Designing a minibinder for a bacterial DUF3489 protein

The target is a bacterial protein containing a DUF3489 domain. Its site is largely helical, taking in K97 to D99, M120 and the stretch from H125 to K138, with loop residues R94 to S96, S122 and Q123 alongside. All structures and outcomes here come from computation, and no affinity has been measured.

Target sequence: MRIYVIGNDGITLCREPLATVTEGEIAVTSKEELQAAPLSGKRLLALWNALPGVEKRKKVGDRAVLIDELWSAIEALPDPEPEPDPESEPDAKRPSKQDAVIAMLRRPEGATVHEVASAMGSQRHTVRGLFSGTLKKKLGLTLASAQEERGRVYRIAEPATA

Starting binder: QNYRGRLSRRQKRRLMEKLLAELRDKVVKKRGEDAADDVVNFLRSMFNDNPDQFFENFEPFVDGYFEFDDDDDDRRRRR

The two are predicted to dock like this:
């Protein structure tokens, strides 16, 4: 079932009804619903002019004719292709917050939970969740800690190589 | 055209928000609303940086987050 969501940015094709439609958006499934929708001629004209490959218009003209032409053009559009799901070769490697935290813990001076929390803009309990769940459980990293003057300092412990 | 097998950027964000809402409820019960907002905001920023990394790490993060009681040492030491 095709559902067209009309928003400020133009028209979006959706396969299924969304649980929530952003306020100010109108969902239509047929030309009759588009005709009944509370859309001004000016907004219909803007939607028409936003379509690729159409002749731009300066005036609304007959609303019913504009709606007929708009609906026909929308039905003629190919379905938008979703972006590739696979982690294709990234265009640029973006360091995540996870990567930044790992880098801090790999430094010879290490990092305290407070220092990591400040760098992330988070509270200590969130940092501990990252340490316990992501670093230890998901990534299998071993965190060593020692009490220092600035607090308990954590470092990533690597297995020794011979 | 196979939209049934693929999620749009909007749908991925809605799924992320649903997962975070469930986590928020659990953390509110344990640590209060301020703590819940903090952890949710952190995880939301992880999604914004790398959505695939968020979905891979969410469950392990939640498991590790709830395994330890952050307040346990303070109570036992009795300051």
């Amino acid at each position: 079932m095709r559902i067209y969501v009309i928003g400020n940015d133009g028209i979006t094709l959706c396969r299924e009804p969304l649980a929530t439609v952003t306020e100010g958006e109108i969902a239509v499934t047929s030309k009759e619903e588009l005709q009944a929708a509370p859309l001004s001629g000016k907004r219909l004209l803007a939607l028409w002019n936003a379509l690729p490959g159409v002749e731009k218009r300066k005036k609304v003209g007959d609303r019913a004719v504009l709606i007929d032409e708009l609906w026909s053009a929308i039905e003629a559009l190919p379905d938008p292709e979703p972006e590739p799901d696979p982690e294709s070769e990234p265009d640029a490697k973006r360091p995540s917050k996870q990567d930044a935290v790992i880098a801090m813990l790999r430094r010879p001076e290490g990092a305290t939970v407070h220092e990591v929390a400040s760098a992330m803009g988070s509270q200590r309990h969130t940092v501990r969740g990252l340490f316990s769940g992501t670093l230890k459980k998901k990534l299998g990293l071993t965190l060593a800690s020692a009490q220092e003057e600035r607090g308990r300092v954590y470092r990533i412990a690597e297995p020794a190589t011979a | 055209q196979n939209y049934r097998g693929r999620l749009s950027r909007r749908q991925k964000r809605r799924l992320m928000e649903k997962l975070l809402a469930e986590l928020r409820d659990k953390v509110v019960k344990k640590r209060g609303e301020d703590a819940a907002d903090d952890v949710v905001n952190f995880l939301r920023s992880m999604f914004n940086d790398n959505p695939d990394q968020f979905f891979e790490n969410f469950e392990p993060f939640v498991d590790g987050y709830f395994e330890f009681d952050d307040d346990d040492d303070d109570r036992r030491r009795r300051r």

The 79-residue binder faces this site mainly with its second and third helices. Each design is compared with the parent sequence, meaning the best so far, and its mutations are in the binder.

Does L7→M/R14→M bring about stronger binding than the parent sequence? No, predicted binding is about the same. Loop position 7 has no lasting target contact with either side chain. In the first helix, M14 rests against target T22, which arginine only grazed, but this brings no evident benefit.

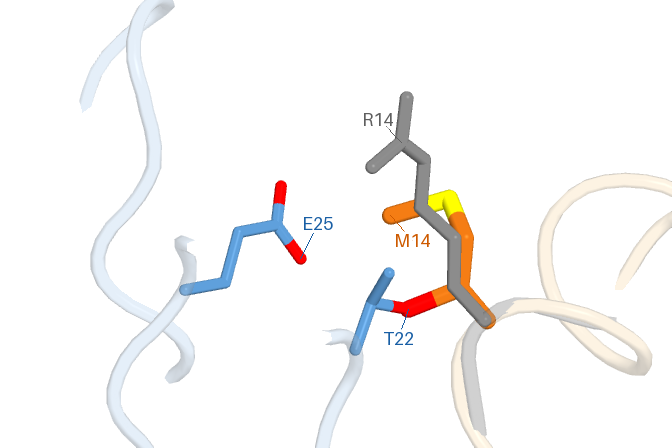
R14→M beside target T22 and E25, with the old side chain gray, the new one orange and target residues blue. Each close-up shows one of several predicted models, with close polar atoms joined by dashes; some don't hold up in repeat predictions, and the text doesn't count them.

What effect does R14→K/D38→Y have on affinity? Predicted affinity drops sharply, and no reliable complex emerges. In the parent, D38 in the second helix lies against target S122 and Q123 and hydrogen bonds to T126 and the Q123 backbone. A bulky ring probably suits this polar spot poorly, though the milder change at peripheral position 14 is not tested separately.

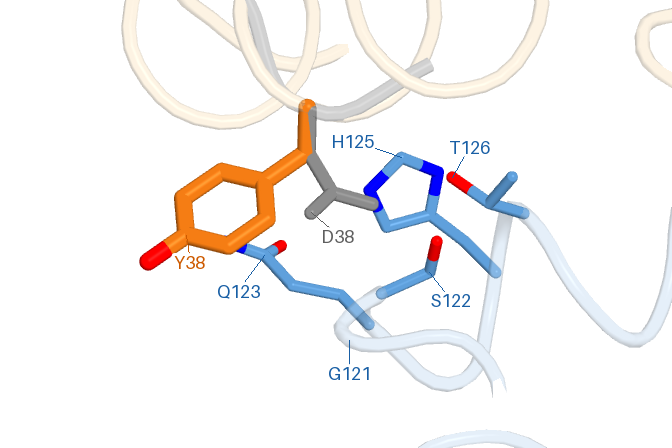
D38→Y laid onto the parent's pose, near target S122, Q123 and T126.

How does R6→Q/D70→P alter the interaction? The modelled interaction is essentially unaltered. Both are loop positions: R6 only brushes target P82, and D70, Q6 and P70 make no persistent contact, so there seems little to lose.

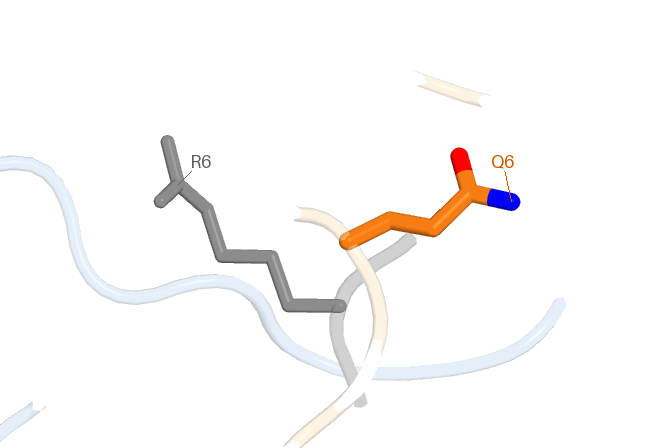
R6→Q, with no target residue close enough to draw.

Would R4→L/F68→Y disrupt binding? No, predicted binding looks undisturbed. L4 gives up a loop contact with target R15 that also placed two positive charges together. Just past the third helix, Y68 leans on target R128 where F68 leaned on S132, so the aromatic ring still finds a partner.

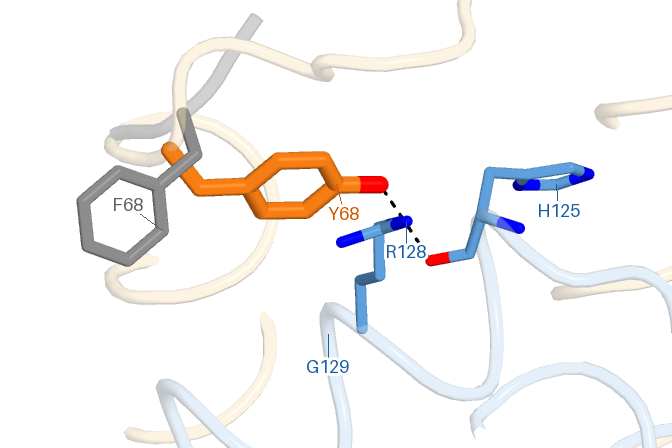
F68→Y near target H125, R128 and G129.

Does Q1→S/N50→R strengthen binding? Yes, stronger binding is predicted, and this design becomes the parent sequence. Position 1 stays off the target. N50, in the loop between the second and third helices, also made no lasting contact, but R50 forms a salt bridge with target D99 and a hydrogen bond to the R94 backbone. Arginine's reach and positive charge are the likely explanation, although both mutations arrive together.

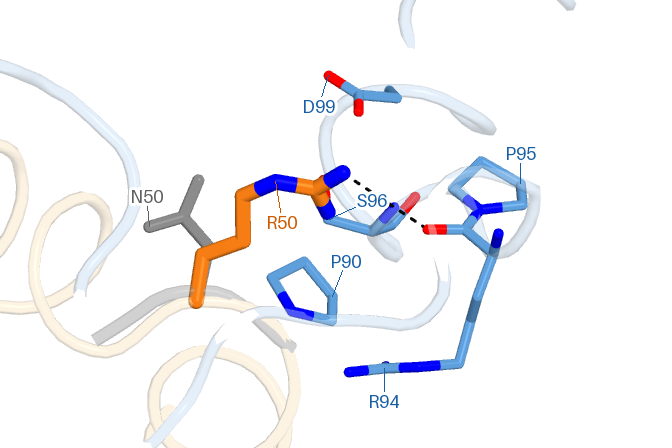
N50→R near target R94, S96 and D99.

How does affinity respond to R6→L/R76→Q? There is no discernible effect on computed affinity. R6 only skims target R15 and P80, and neither L6 nor either residue at loop position 76 holds a contact. The pose shifts, bringing binder F68 against target H125 and G129, without a net gain.

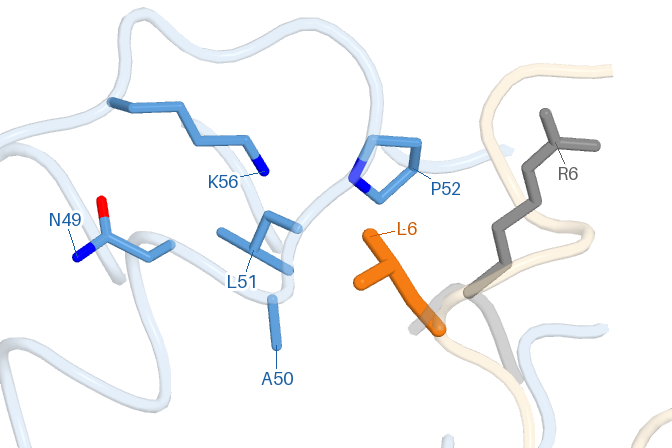
R6→L near target N49, A50, L51, P52 and K56.

What does F61→Q/D73→E do to the interaction? The modelled interaction is greatly diminished. F61, in the third helix, covers target G129 and L130. Q61 keeps the L130 contact and hydrogen bonds to target T134, but leaves G129. Glycine exposes a flat patch of helix that probably suits a ring better. E73 also loses the salt bridge from the binder's tail to target R128, so both mutations may contribute.

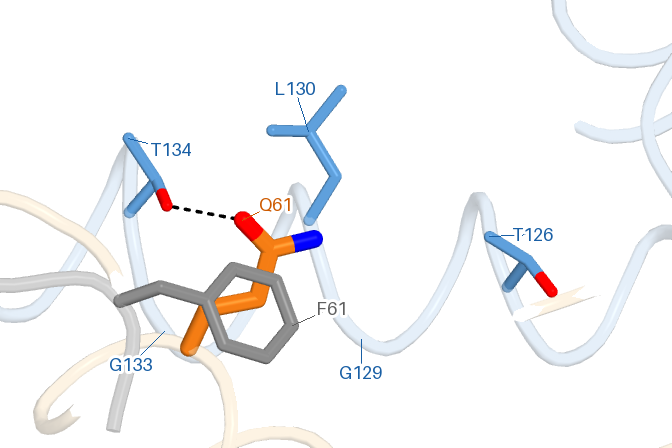
F61→Q near target G129, L130 and T134.

Would N2→P/G64→A disrupt binding? No, predicted binding holds about level. P2, near the binder's start, merely grazes target L18. In the third helix, A64 settles against target S132 and K137, which glycine touched lightly, while binder Y65 slips off target G129. The added methyl group appears tolerated.

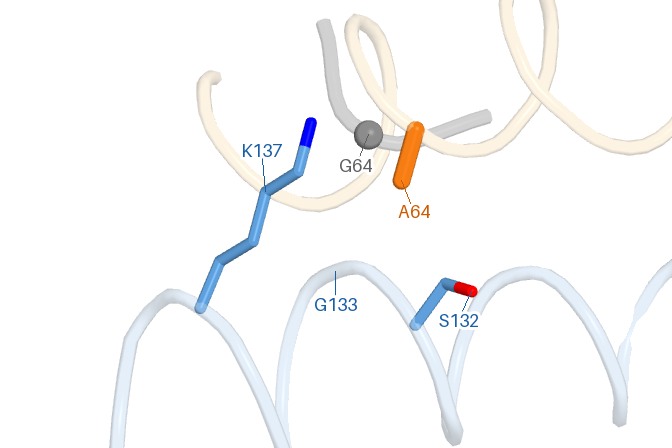
G64→A near target S132, G133 and K137.

Does N2→P/P60→A give stronger binding? Yes, much stronger binding is predicted, and this is the new parent sequence. Position 2 has no lasting contact, and A60 lies against target K138 just as proline did. Around it, the binder's E56 backbone gains a hydrogen bond to K138, M46 meets target Q98 and F68 meets H125, while Q53 loses its bond to S96. Proline cannot donate a backbone hydrogen bond, so alanine may let the third helix sit better. N2→P brought no gain alongside G64→A, which points toward position 60 without proving it.

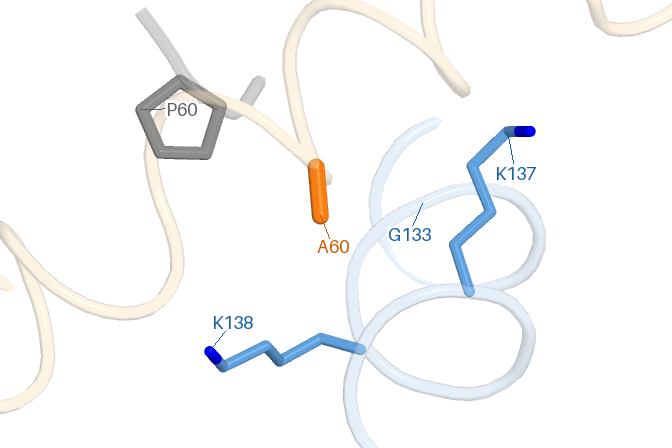
P60→A near target G133, K137 and K138.

What effect does Y3→F/V27→A have on affinity? Predicted affinity decreases. Neither loop position 3 nor first-helix position 27 holds a target contact before or after, so direct contacts do not explain it. The smaller A27 may alter the binder's own packing; in the shifted pose, binder D63 and G64 lose their hold on target K137 and S132.

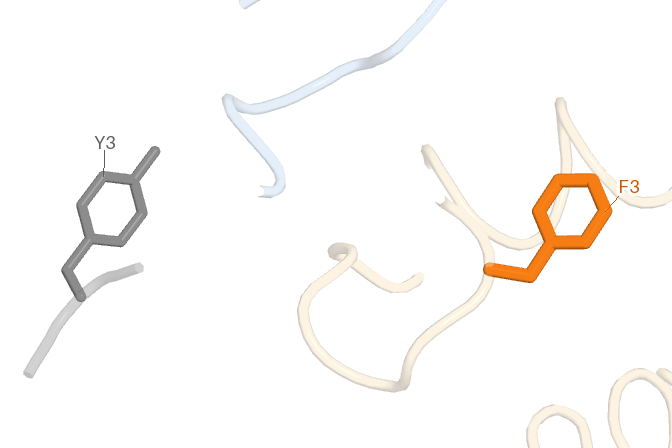
Y3→F, with no target residue close enough to draw.

How does R50→N/A60→P alter the interaction? The modelled interaction is much weaker. N50 loses arginine's links to target R94, S96 and D99. P60 still touches target K138, but binder S45, M46 and D49 lose contacts with target K97 and Q98. This design restores both starting residues while keeping S1 and P2, so the earlier gains appear to depend on R50, A60 or both.

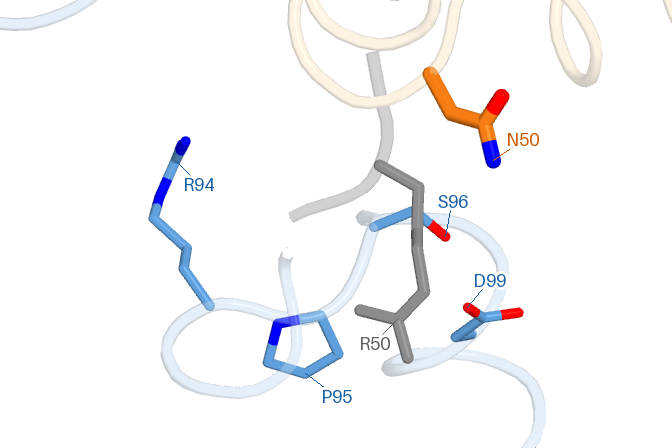
R50→N near target R94, S96 and D99.

Would R10→Y/F61→Y disrupt binding? No, predicted binding is much the same. Y61 keeps a ring over target G129 and L130 and adds a hydrogen bond to the T126 backbone, consistent with this patch suiting aromatic residues. In the first helix, Y10 reaches target V5, T12 and E25, where the parent's R10 holds no contact. The added contacts bring no clear advantage.

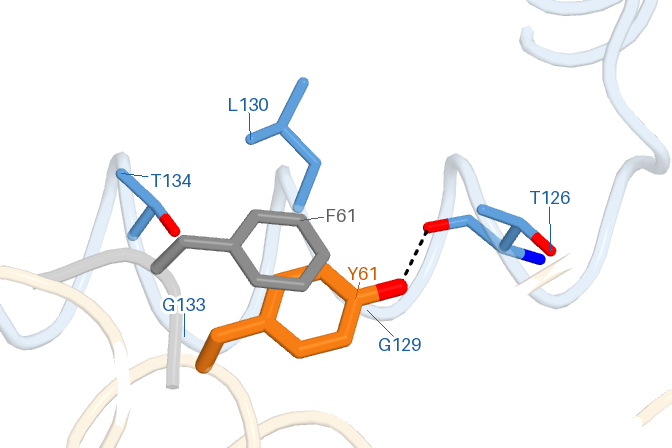
F61→Y near target T126, G129 and L130.

Does R14→W/Y65→M bring stronger binding? No, predicted binding weakens greatly. Position 14 has no stable contact either way. Y65, in the third helix, lies against target H125 and G129 and hydrogen bonds to H125, whereas M65 keeps only G129. Losing the ring and its hydroxyl is the likelier cause, and neighbouring binder D63 and G64 also lose their contacts with target K137 and S132.

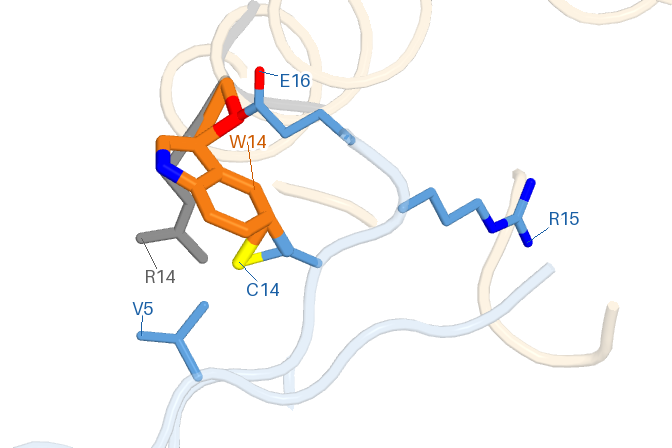
R14→W near target V5, C14, R15 and E16.

How does affinity respond to Y3→R/D71→F? Computed affinity falls. Position 3 remains out of contact, and F71 loses the faint touch that loop residue D71 had with target R128. Binder F68 moves from target H125 and G129 to S132. Removing a negative charge near R128 may matter, but these slight direct contacts leave the cause uncertain.

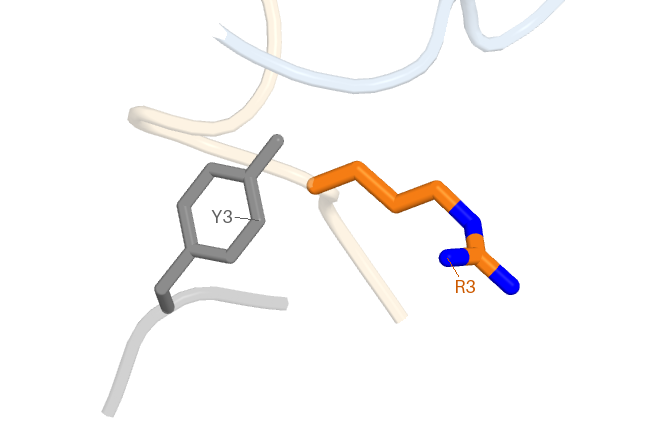
Y3→R, with no target residue close enough to draw.

What does D38→F/Q53→N do to the interaction? The predicted interaction is severely diminished, with no trustworthy pose. Q53, in the third helix, only brushes target S96 and Q98 in the parent. Phenylalanine, however, cannot make D38's hydrogen bonds to target Q123 and T126. Both designs with a ring at position 38 fare alike despite different accompanying mutations, suggesting a need for something small and polar.

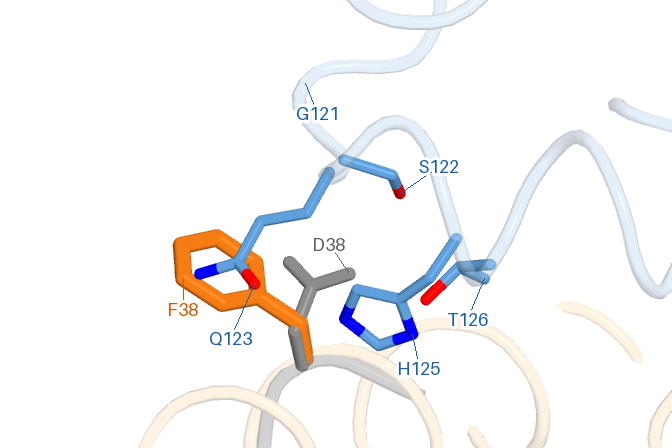
D38→F laid onto the parent's pose, near target S122, Q123 and T126.

Would R31→T/F68→Q disrupt binding? Yes, predicted binding is badly disrupted. R31, in the first helix, rests on target H125, and the shorter threonine loses that contact. F68 spans target H125, R128 and G129, while Q68 keeps only R128. Both mutations withdraw packing from H125, a plausible cause that cannot be pinned on either alone.

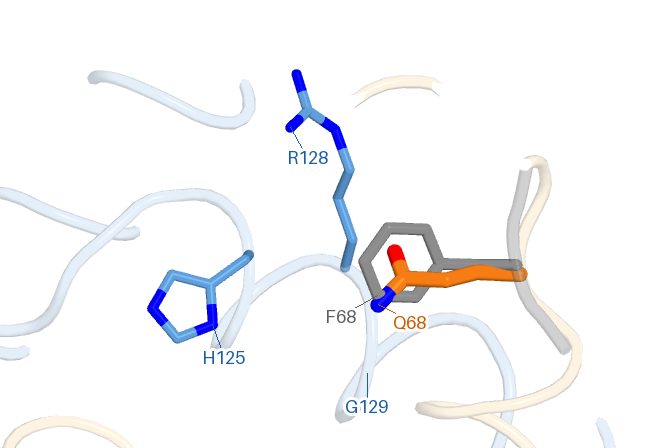
F68→Q near target H125, R128 and G129.

Does R14→M/A35→D strengthen binding? No, predicted binding weakens. Position 14 stays clear of the target. In the second helix, A35 sits against target H125, whereas D35 instead hydrogen bonds to Q123, and binder V39 and F42 lose contact with target T126 and M120. R14→M appeared earlier without harm, so the larger, charged residue at 35 is the likelier cause.

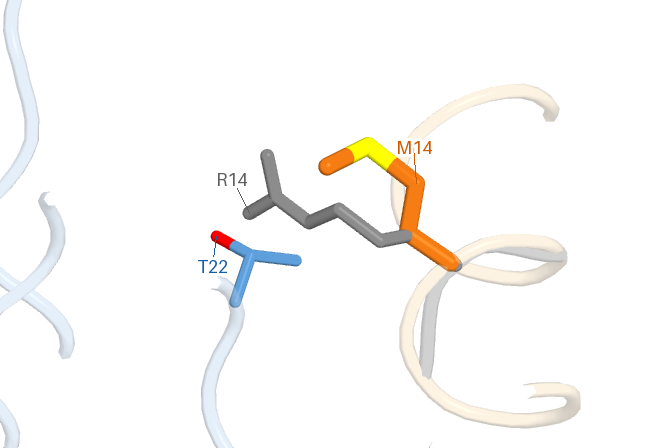
R14→M near target T22.

What effect does F42→Y/R50→M have on affinity? Predicted affinity decreases. In the second helix, Y42 keeps phenylalanine's contacts with target K97, M120, T126 and L130. Uncharged M50 only skims target S96 and Q98, losing the D99 salt bridge and the R94 backbone bond. That fits a role for arginine, although a hydroxyl in the largely nonpolar site around position 42 may also carry a cost.

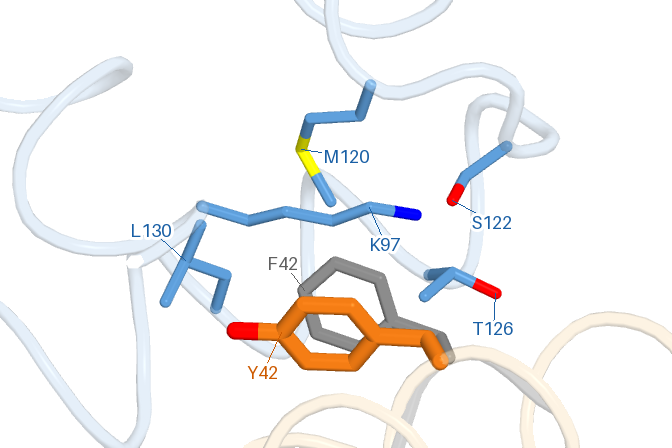
F42→Y near target K97, M120, T126 and L130.

The best design overall carries Q1→S/N2→P/N50→R/P60→A. It is predicted to bind far better than the starting binder, and its interface is modelled with confidence.

Final binder: SPYRGRLSRRQKRRLMEKLLAELRDKVVKKRGEDAADDVVNFLRSMFNDRPDQFFENFEAFVDGYFEFDDDDDDRRRRR

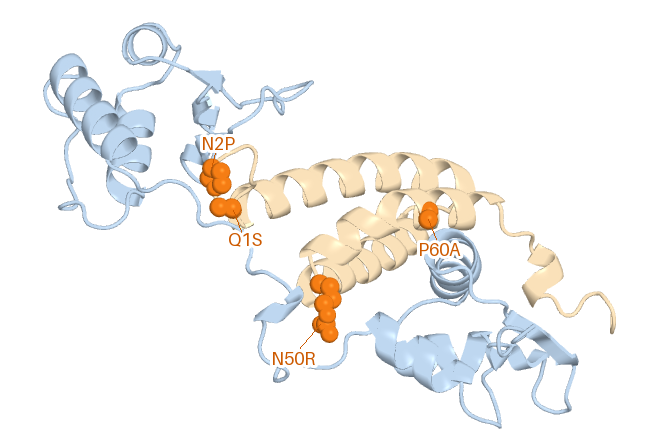
The final complex, with the target pale blue, the binder pale orange and side chains that differ from the start as orange spheres.

For this target, the predictions favor aromatic cover along the helix that carries H125 to L130. Binder F42 lies among target K97, M120, T126 and L130, phenylalanine or tyrosine at 61 covers G129 and L130, and Y65 and F68 gather around H125 and G129. Tyrosine at 68 also appears tolerated. They favor polar anchors around that core, with binder D38 bonding to target Q123 and T126 and R50 reaching D99 and the R94 backbone. Small residues seem to suit binder positions 35 and 60, and acidic E67 and D73 complement target K137 and R128.

The predictions argue against rings at 38, the tested nonaromatic replacements at 61, 65 and 68, aspartate at 35, proline at 60 and losing the arginine at 50. Each of these is inferred from paired mutations. Extra contacts from the binder's first helix bring no predicted gain, and even positions that do not touch the target deserve care, since changing them can shift the pose.